A glutamate set between two histidines, the signature of many zinc proteases, marks the binding site on this target, an ImmA/IrrE family metallo-endopeptidase from Eubacteriales. The binder is a 91-residue miniprotein, and each round mutates the current lead, the best design so far. All structures and binding changes come from a prediction model, not from measurement.

Target: MNTKELVHALCEEYHTNDPFELADSIGITVTYEKLGSVQGFYNQCFRHKFIHINQDSSEEKQRFTCAHELGHAILHPEANSPFLRENTLFSIDKMEVQANRFAVDLLFSDYELQDYIARPITDAARRMGVTIPLAEYRMKSVEPALFHTY

Starting binder: GESDLVSYGLNLPTDDGLGQVRFTAPPDSELNEEELIQIALEIMVASLRVAIEEAKKEGDDERVEELKEELEELKEIVKENYPDVDESFLD

This is the structural model for those sequences.
Amino acid sequence: MNTKELVHALCEEYHTNDPFELADSIGITVTYEKLGSVQGFYNQCFRHKFIHINQDSSEEKQRFTCAHELGHAILHPEANSPFLRENTLFSIDKMEVQANRFAVDLLFSDYELQDYIARPITDAARRMGVTIPLAEYRMKSVEPALFHTY
Amino acid sequence: GESDLVSYGLNLPTDDGLGQVRFTAPPDSELNEEELIQIALEIMVASLRVAIEEAKKEGDDERVEELKEELEELKEIVKENYPDVDESFLD
């Protein structure tokens, strides 16, 4: 099942596409804190999962960060690669791509993106606030609506 | 916009074996490991305190007790493994 299909199933199950509502629905506590240059922080203590959002970020960045962290929590729940024994800092490009894809699939519906189907990809990227490769990923799956623009 | 993010894992020695700590930042962020460890420990303690207060409001006494035990365990881990960290947040 691809990321968009998974996101669609989650939105149907929990009746929301709002990342903060989705986090609450699946038992993840969202809090806001001073995080300096870090946009988001995820931790799990025992059976309790938390997403911490940089309180100084714009609303748009806060939404994207929450959606990105949900992507990790849902797609990578048992991956041990973030936990290295000797090196405490670790990044996995594949997992980050998947989490970013989860985020754009959650945040931007096909309906919202209808007006961008025939426009340059740079317009879609600007609308979503993401890089061109990520916008290209999202726009490839937009289903044209029969009655959207008319 | 630069919403594409990169996450970094931090391995903390908790008894739950979980220390699943993930920082998310823009790709070209300058990150200092010692500062990230300090922030991670402070946030883990703060998140447990928030969860305890929420469980109290819900009247879930069993969950309150579980979270308090985990908070005390986390405090011991900090004291034993991170002696150079400013421990004021443990109060």
């Amino acid at each position: 099942m691809n990321t968009k299909e998974l996101v669609h199933a989650l939105c149907e199950e929990y009746h929301t596409n709002d990342p903060f509502e989705l986090a609450d629905s699946i038992g993840i506590t969202v809090t806001y804190e001073k995080l300096g240059s870090v946009q988001g922080f995820y931790n799990q203590c025992f059976r309790h999962k938390f997403i911490h959002i940089n309180q100084d970020s714009s609303e748009e960045k806060q939404r994207f960060t929450c959606a990105h962290e949900l992507g990790h929590a849902i797609l990578h729940p048992e991956a041990n690669s973030p936990f290295l024994r000797e090196n405490t800092l670790f990044s996995i490009d594949k997992m980050e791509v998947q989490a970013n894809r989860f985020a754009v699939d959650l945040l931007f519906s096909d309906y919202e993106l209808q007006d961008y189907i025939a426009r340059p990809i740079t317009d879609a990227a600007r609308r979503m606030g993401v890089t061109i490769p990520l916008a290209e990923y999202r726009m490839k799956s937009v289903e044209p609506a029969l009655f959207h623009t008319y | 916009g630069e919403s594409d993010l990169v996450s970094y894992g931090l391995n903390l020695p908790t008894d739950d074996g979980l220390g699943q700590v993930r920082f998310t930042a823009p790709p070209d962020s300058e990150l200092n490991e010692e500062e990230l460890i300090q922030i991670a420990l402070e946030i883990m303690v703060a998140s447990l305190r928030v969860a305890i207060e929420e469980a109290k409001k819900e009247g879930d006494d069993e969950r309150v007790e579980e979270l308090k035990e985990e908070l005390e365990e986390l405090k011991e881990i900090v004291k034993e493994n991170y002696p150079d960290v400013d421990e004021s947040f443990l109060d």

## Round 1

Problem: Binder Q20 and R22 pair backbones with target Q44 and Y42. Q20 also touches target F83, while R22 meets Y42 and H72 and salt-bridges E69. Binder I43 contacts target L35, F41 and H52, and binder V50 grazes target T31. What do Q20I, R22Y, I43M and V50I do together?

Solution: Predicted affinity is about the same, so the starting design stays. The binder shifts, Y22 trades the salt bridge for target I92, and M43 keeps only F41. I20 reaches target E78 and A79, and I50 meets target T31 and E33. Gains and losses may cancel.

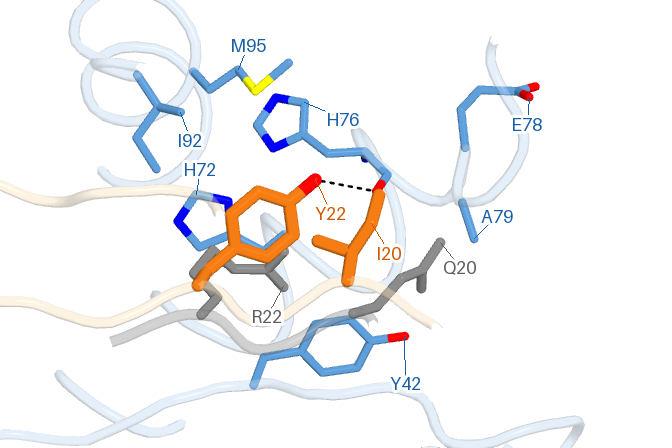
R22Y and Q20I, with old side chains gray, new ones orange and target residues, including Y42, H72 and A79, blue. Here and below, any dashes link polar atoms that lie close in one sampled model; the text goes by what most predictions agree on, which may be fewer bonds.

## Round 2

Problem: Near the binder's N-terminus, E2 has no steady contact, L5 rests on target F64, T65 and H68, and G9 pairs backbones with target F90. In the first helix, binder A46 is free. What follows from E2L, L5T, G9V and A46K?

Solution: Predicted affinity is higher, and this design becomes the lead. L2 settles against target E60, K61, F64 and G129, while T5 makes only glancing contact. V9 adds packing on F90, and K46 salt-bridges target E33. The new contacts plausibly outweigh the loss of L5, but no single mutation can take the credit.

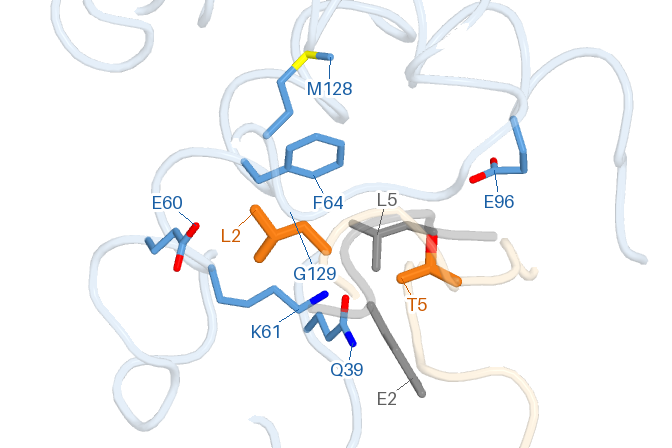
L5T and E2L near target K61, F64, E96 and G129.

## Round 3

Problem: Binder L74, in the second helix, brushes target C45 and F46. How does L74Y fare?

Solution: Predicted affinity is lower, and the lead stands. Y74 finds no steady contact, and a backbone hydrogen bond between binder G17 and target F46 disappears. The larger ring may fit poorly beside this target loop.

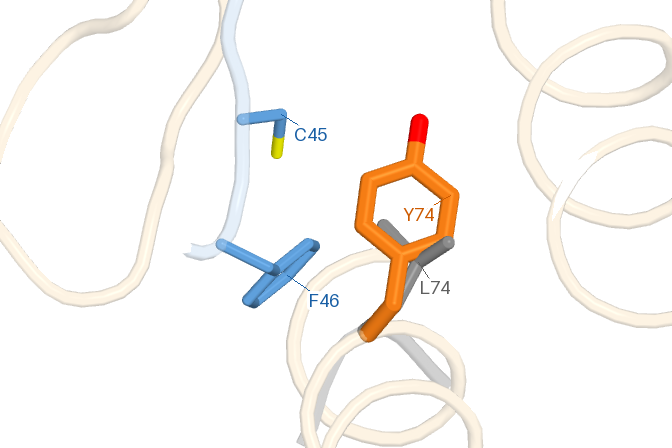
L74Y beside target C45 and F46.

## Round 4

Problem: In the current lead, binder R22 pairs backbones with target Y42 and lies against H72, without its original salt bridge. What does R22F do?

Solution: It raises predicted affinity and is carried forward. F22 keeps the pairing and nestles against target H72, H76 and M95. Histidine rings and a methionine probably suit an aromatic group better than an unpaired charge.

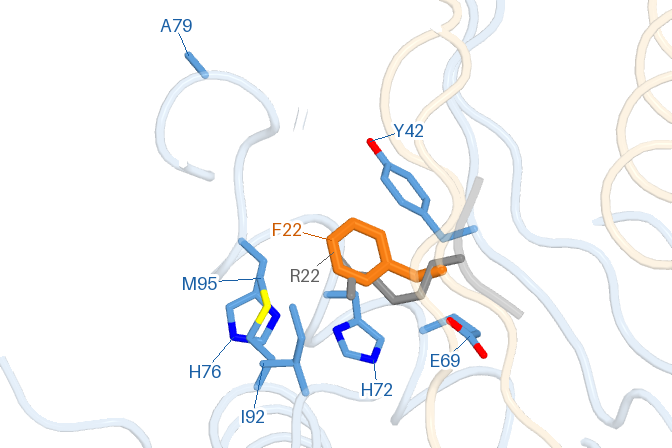
R22F among target Y42, H72, H76 and M95.

## Round 5

Problem: Binder N11, on the first strand, touches target E86. What happens with N11V?

Solution: Predicted affinity rises, making this the current lead. V11 contacts target L84, while binder L12 gains target C45 and binder T14 gains C45 and F46. Valine favors strands and offers leucine a nonpolar partner, either of which could help.

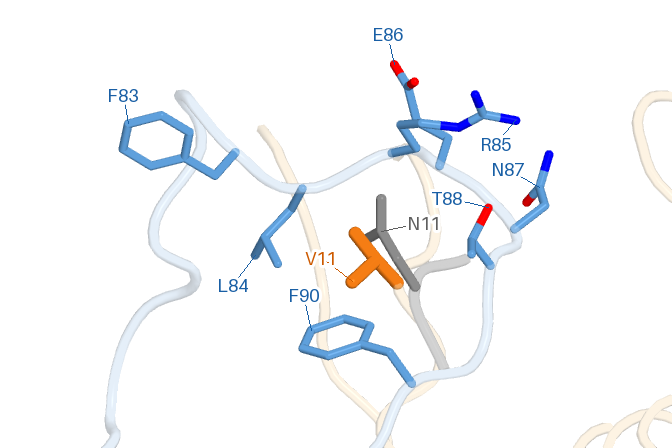
N11V near target L84 and E86.

## Round 6

Problem: Binder I43, in the first helix, sits against target E33, L35, F41 and H52. What does I43M do alone?

Solution: Predicted affinity falls, so I43 stays. M43 retains E33 and F41 but loses L35 and H52, and binder L12 and T14 let go of the target's C45 loop. Branched isoleucine seems to fill this spot better than flexible methionine.

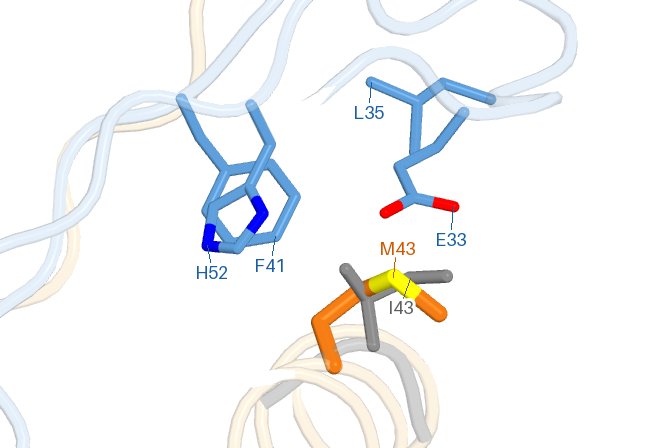
I43M with target E33, L35, F41 and H52.

## Round 7

Problem: One helical turn away, binder I39 only skims target L35, V38 and F41. How does I39M compare?

Solution: The lead holds, as predicted affinity is lower. M39 packs more fully against L35 and V38, yet L12 and T14 again lose the C45 loop. The local contacts do not explain the drop.

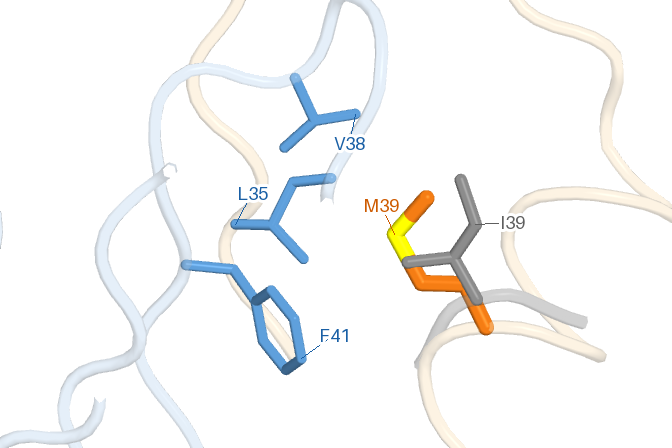
I39M near target L35, V38 and F41.

## Round 8

Problem: Binder V21, on the second strand, lies on target F41 and N43. What is the effect of V21W?

Solution: Predicted affinity is far lower, and valine stays. W21 has the same partners, so its bulk brings no new ones and may strain the fit between the paired strands.

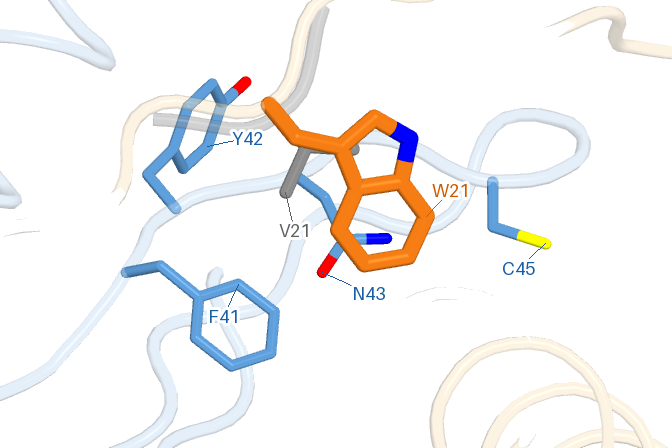
V21W against target F41 and N43.

## Round 9

Problem: Binder A40, in the first helix, rests on target F41. What comes of A40Q?

Solution: The mutation lowers predicted affinity sharply and is dropped. Q40 only grazes F41 and N43, and the binder shifts. A long polar side chain probably cannot fit where a methyl group meets the ring.

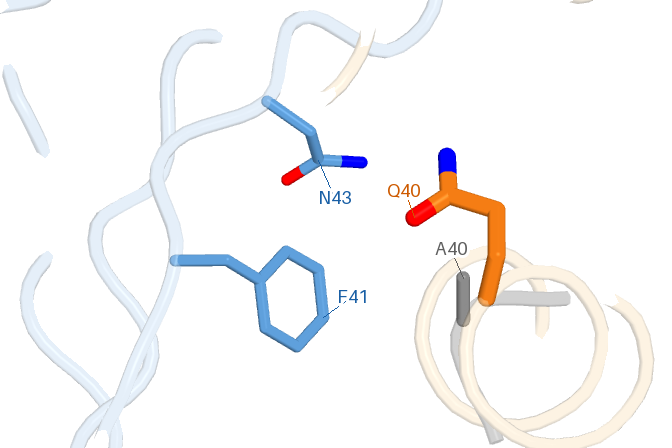
A40Q beside target F41 and N43.

## Round 10

Problem: Binder Y8 brushes target L89 and F90, and binder T14 touches target C45 and F46. Binder F23 contacts target F41 and L89, and binder K46 salt-bridges target E33. What do Y8F, T14I, F23N and K46Q do together?

Solution: Predicted affinity is much lower, leaving the lead unchanged. The binder moves, I14 and Q46 have no steady partners, and F8 and N23 barely reach target I92 and F41, respectively. Losing both aromatic packing and a salt bridge could explain this, though the effects cannot be separated.

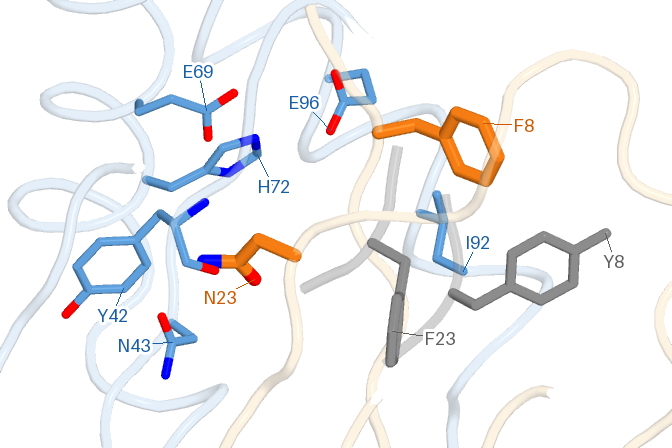
F23N and Y8F, with the old binder laid onto the new pose, near target Y42, N43, I92 and E96.

## Round 11

Problem: The binder's E33, at the start of its first helix, leans on target L89. How does E33D fare?

Solution: Predicted affinity drops steeply, so glutamate stays. D33 still touches L89, and that contact does not explain the result. Aspartate's shorter chain may offer leucine less nonpolar surface.

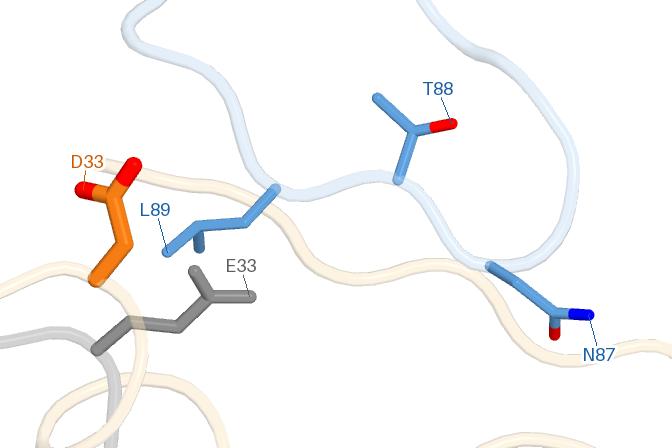
E33D near target N87, T88 and L89.

## Round 12

Problem: Binder L36 also lies against target L89. What does L36N do?

Solution: With predicted affinity far lower, the mutation is discarded. N36 remains beside L89, but a polar amide is probably a poor substitute in a leucine-to-leucine contact.

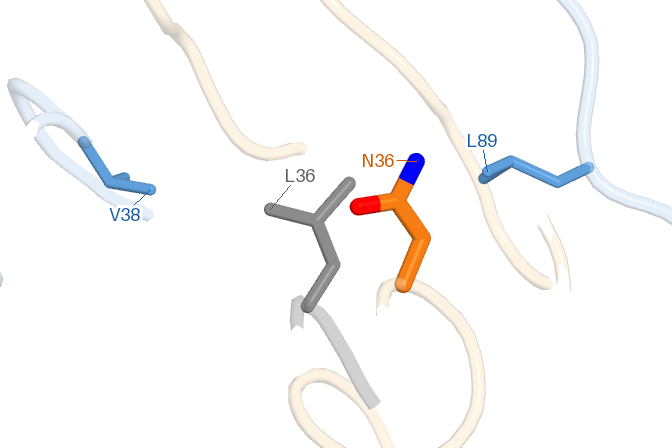
L36N near target V38 and L89.

## Round 13

Problem: Binder L10, on the first strand, touches target N87. What follows from L10I?

Solution: Predicted affinity is much lower, and L10 is kept. I10 contacts target L89 instead of N87. The side chains are isomers, so shape is the likely cause, with branching nearer the backbone perhaps altering how the strand sits.

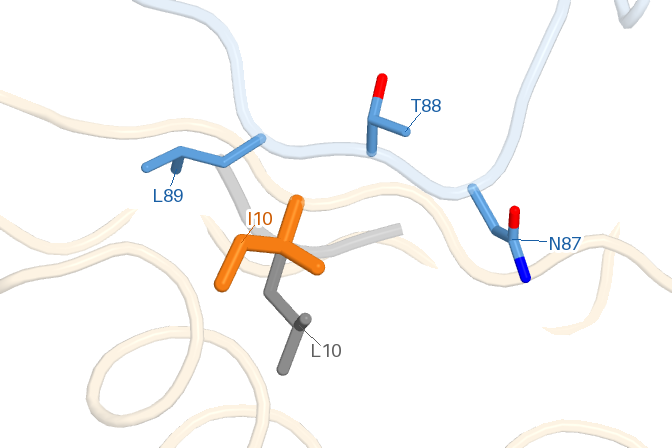
L10I beside target N87, T88 and L89.

## Round 14

Problem: Binder Q20 pairs backbones with target Q44, hydrogen-bonds the H76 backbone and touches A79. Binder E33 meets target L89, binder K46 salt-bridges target E33, and binder E73 touches target F46. What do Q20E, E33F, K46A and E73L do together?

Solution: The lead stands, since predicted affinity falls a long way. E20 touches target A79 and L84 but loses its hydrogen bonds, and A46 loses the salt bridge. F33 and L73 keep their predecessors' partners. The missing polar links are plausible causes, though none is tested alone.

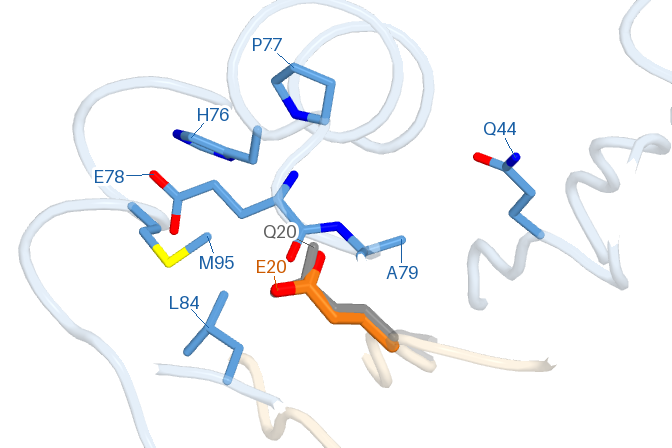
Q20E near target Q44, H76, A79 and L84.

## Round 15

Problem: Binder V9 meets target F90 through both backbone and side chain. How does V9F compare?

Solution: Predicted affinity is lower, so valine stays. F9 keeps F90 and adds target A79, L84 and I92, while binder L12 and T14 lose the C45 loop. Wider contact need not mean a better fit, and the reason here is unclear.

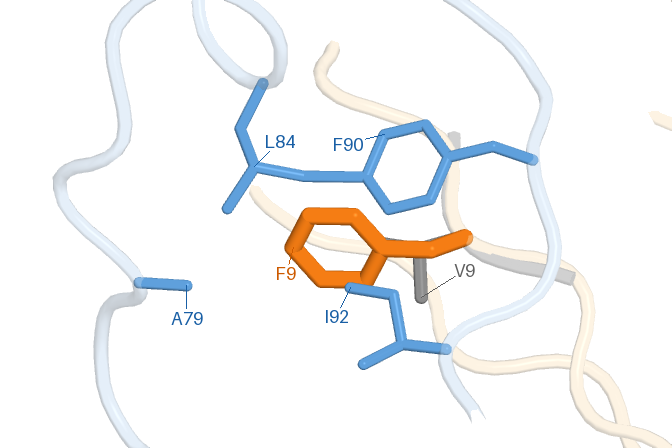
V9F among target A79, L84, F90 and I92.

## Round 16

Problem: In the current lead, binder F22 contacts target Y42, H72 and M95. What does F22Y do?

Solution: It lowers predicted affinity and is not kept. Y22 holds those partners and adds target H76, but shows no new hydrogen bond. Its hydroxyl may be partly buried without compensation.

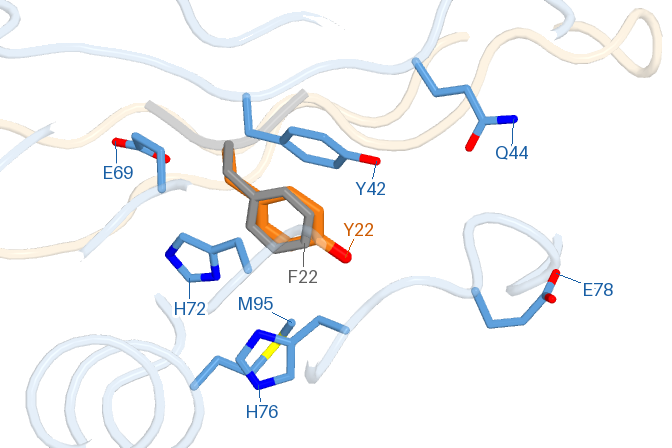
F22Y among target Y42, H72, H76 and M95.

## Round 17

Problem: Binder M44, in the first helix, touches target N43 and C45. What comes of M44F?

Solution: Predicted affinity goes down, and methionine stays. F44 keeps N43 but loses C45, perhaps because a rigid ring cannot follow the surface as a flexible chain does.

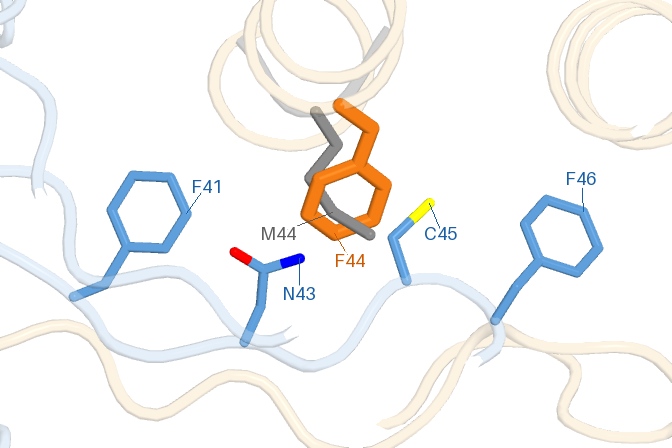
M44F near target N43 and C45.

## Round 18

Problem: Binder F22 pairs backbones with target Y42 and sets its ring against Y42, H72 and M95. How does F22L fare?

Solution: Predicted affinity is far lower, so phenylalanine stays. L22 keeps the pairing, H72 and M95, but no longer packs against Y42. Since tyrosine costs less, this pocket seems to favor an aromatic ring over nonpolar character alone.

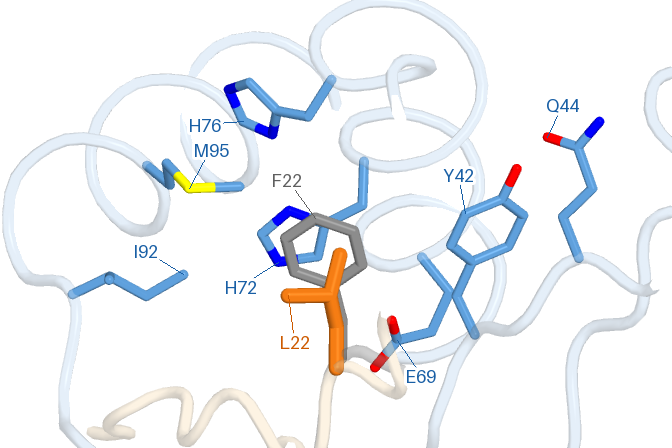
F22L among target Y42, H72 and M95.

## What the target wants

The best design comes from round 5 and carries E2L, L5T, G9V, N11V, R22F and A46K. Its predicted affinity is far higher than the starting design's, and its interface is modelled with confidence.

Final binder: GLSDTVSYVLVLPTDDGLGQVFFTAPPDSELNEEELIQIALEIMVKSLRVAIEEAKKEGDDERVEELKEELEELKEIVKENYPDVDESFLD

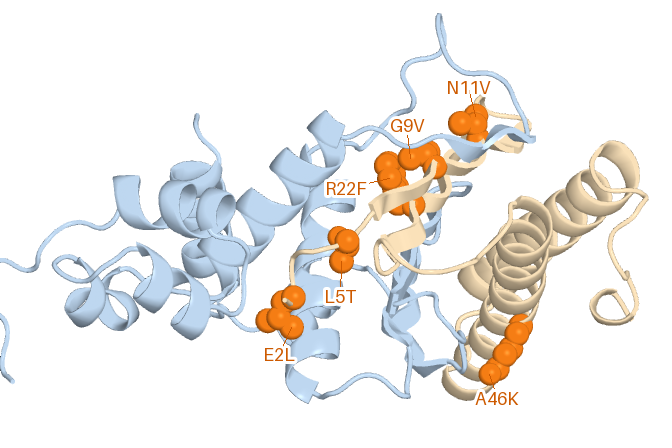
The final complex, with the target pale blue, the binder pale orange and side chains that differ from the start as orange spheres.

The predictions favor backbone pairing of binder positions 20, 22 and 24 with the target strand from Q39 to Q44, and of position 9 with target F90. On these binder strands, they prefer phenylalanine at 22, leucine at 10 and compact valines at 9, 11 and 21.

In the binder's first helix, they favor alanine at 40 and isoleucine at 43 against target F41, methionine at 44 by target C45, and glutamate at 33 and leucine at 36 against target L89. Binder L2 on target F64, binder K46 opposite target E33, and binder Q20 and F23 also contribute contacts, though none is tested alone.

The predictions disfavor large rings at binder positions 9, 21, 44 and 74, methionine at 39 or 43, and polar replacements at 36 or 40. Contacts from binder L12 and T14 to the target's C45 loop vanish with even distant mutations, so they are a fragile feature of the model and weak evidence for why any one mutation lowers predicted affinity.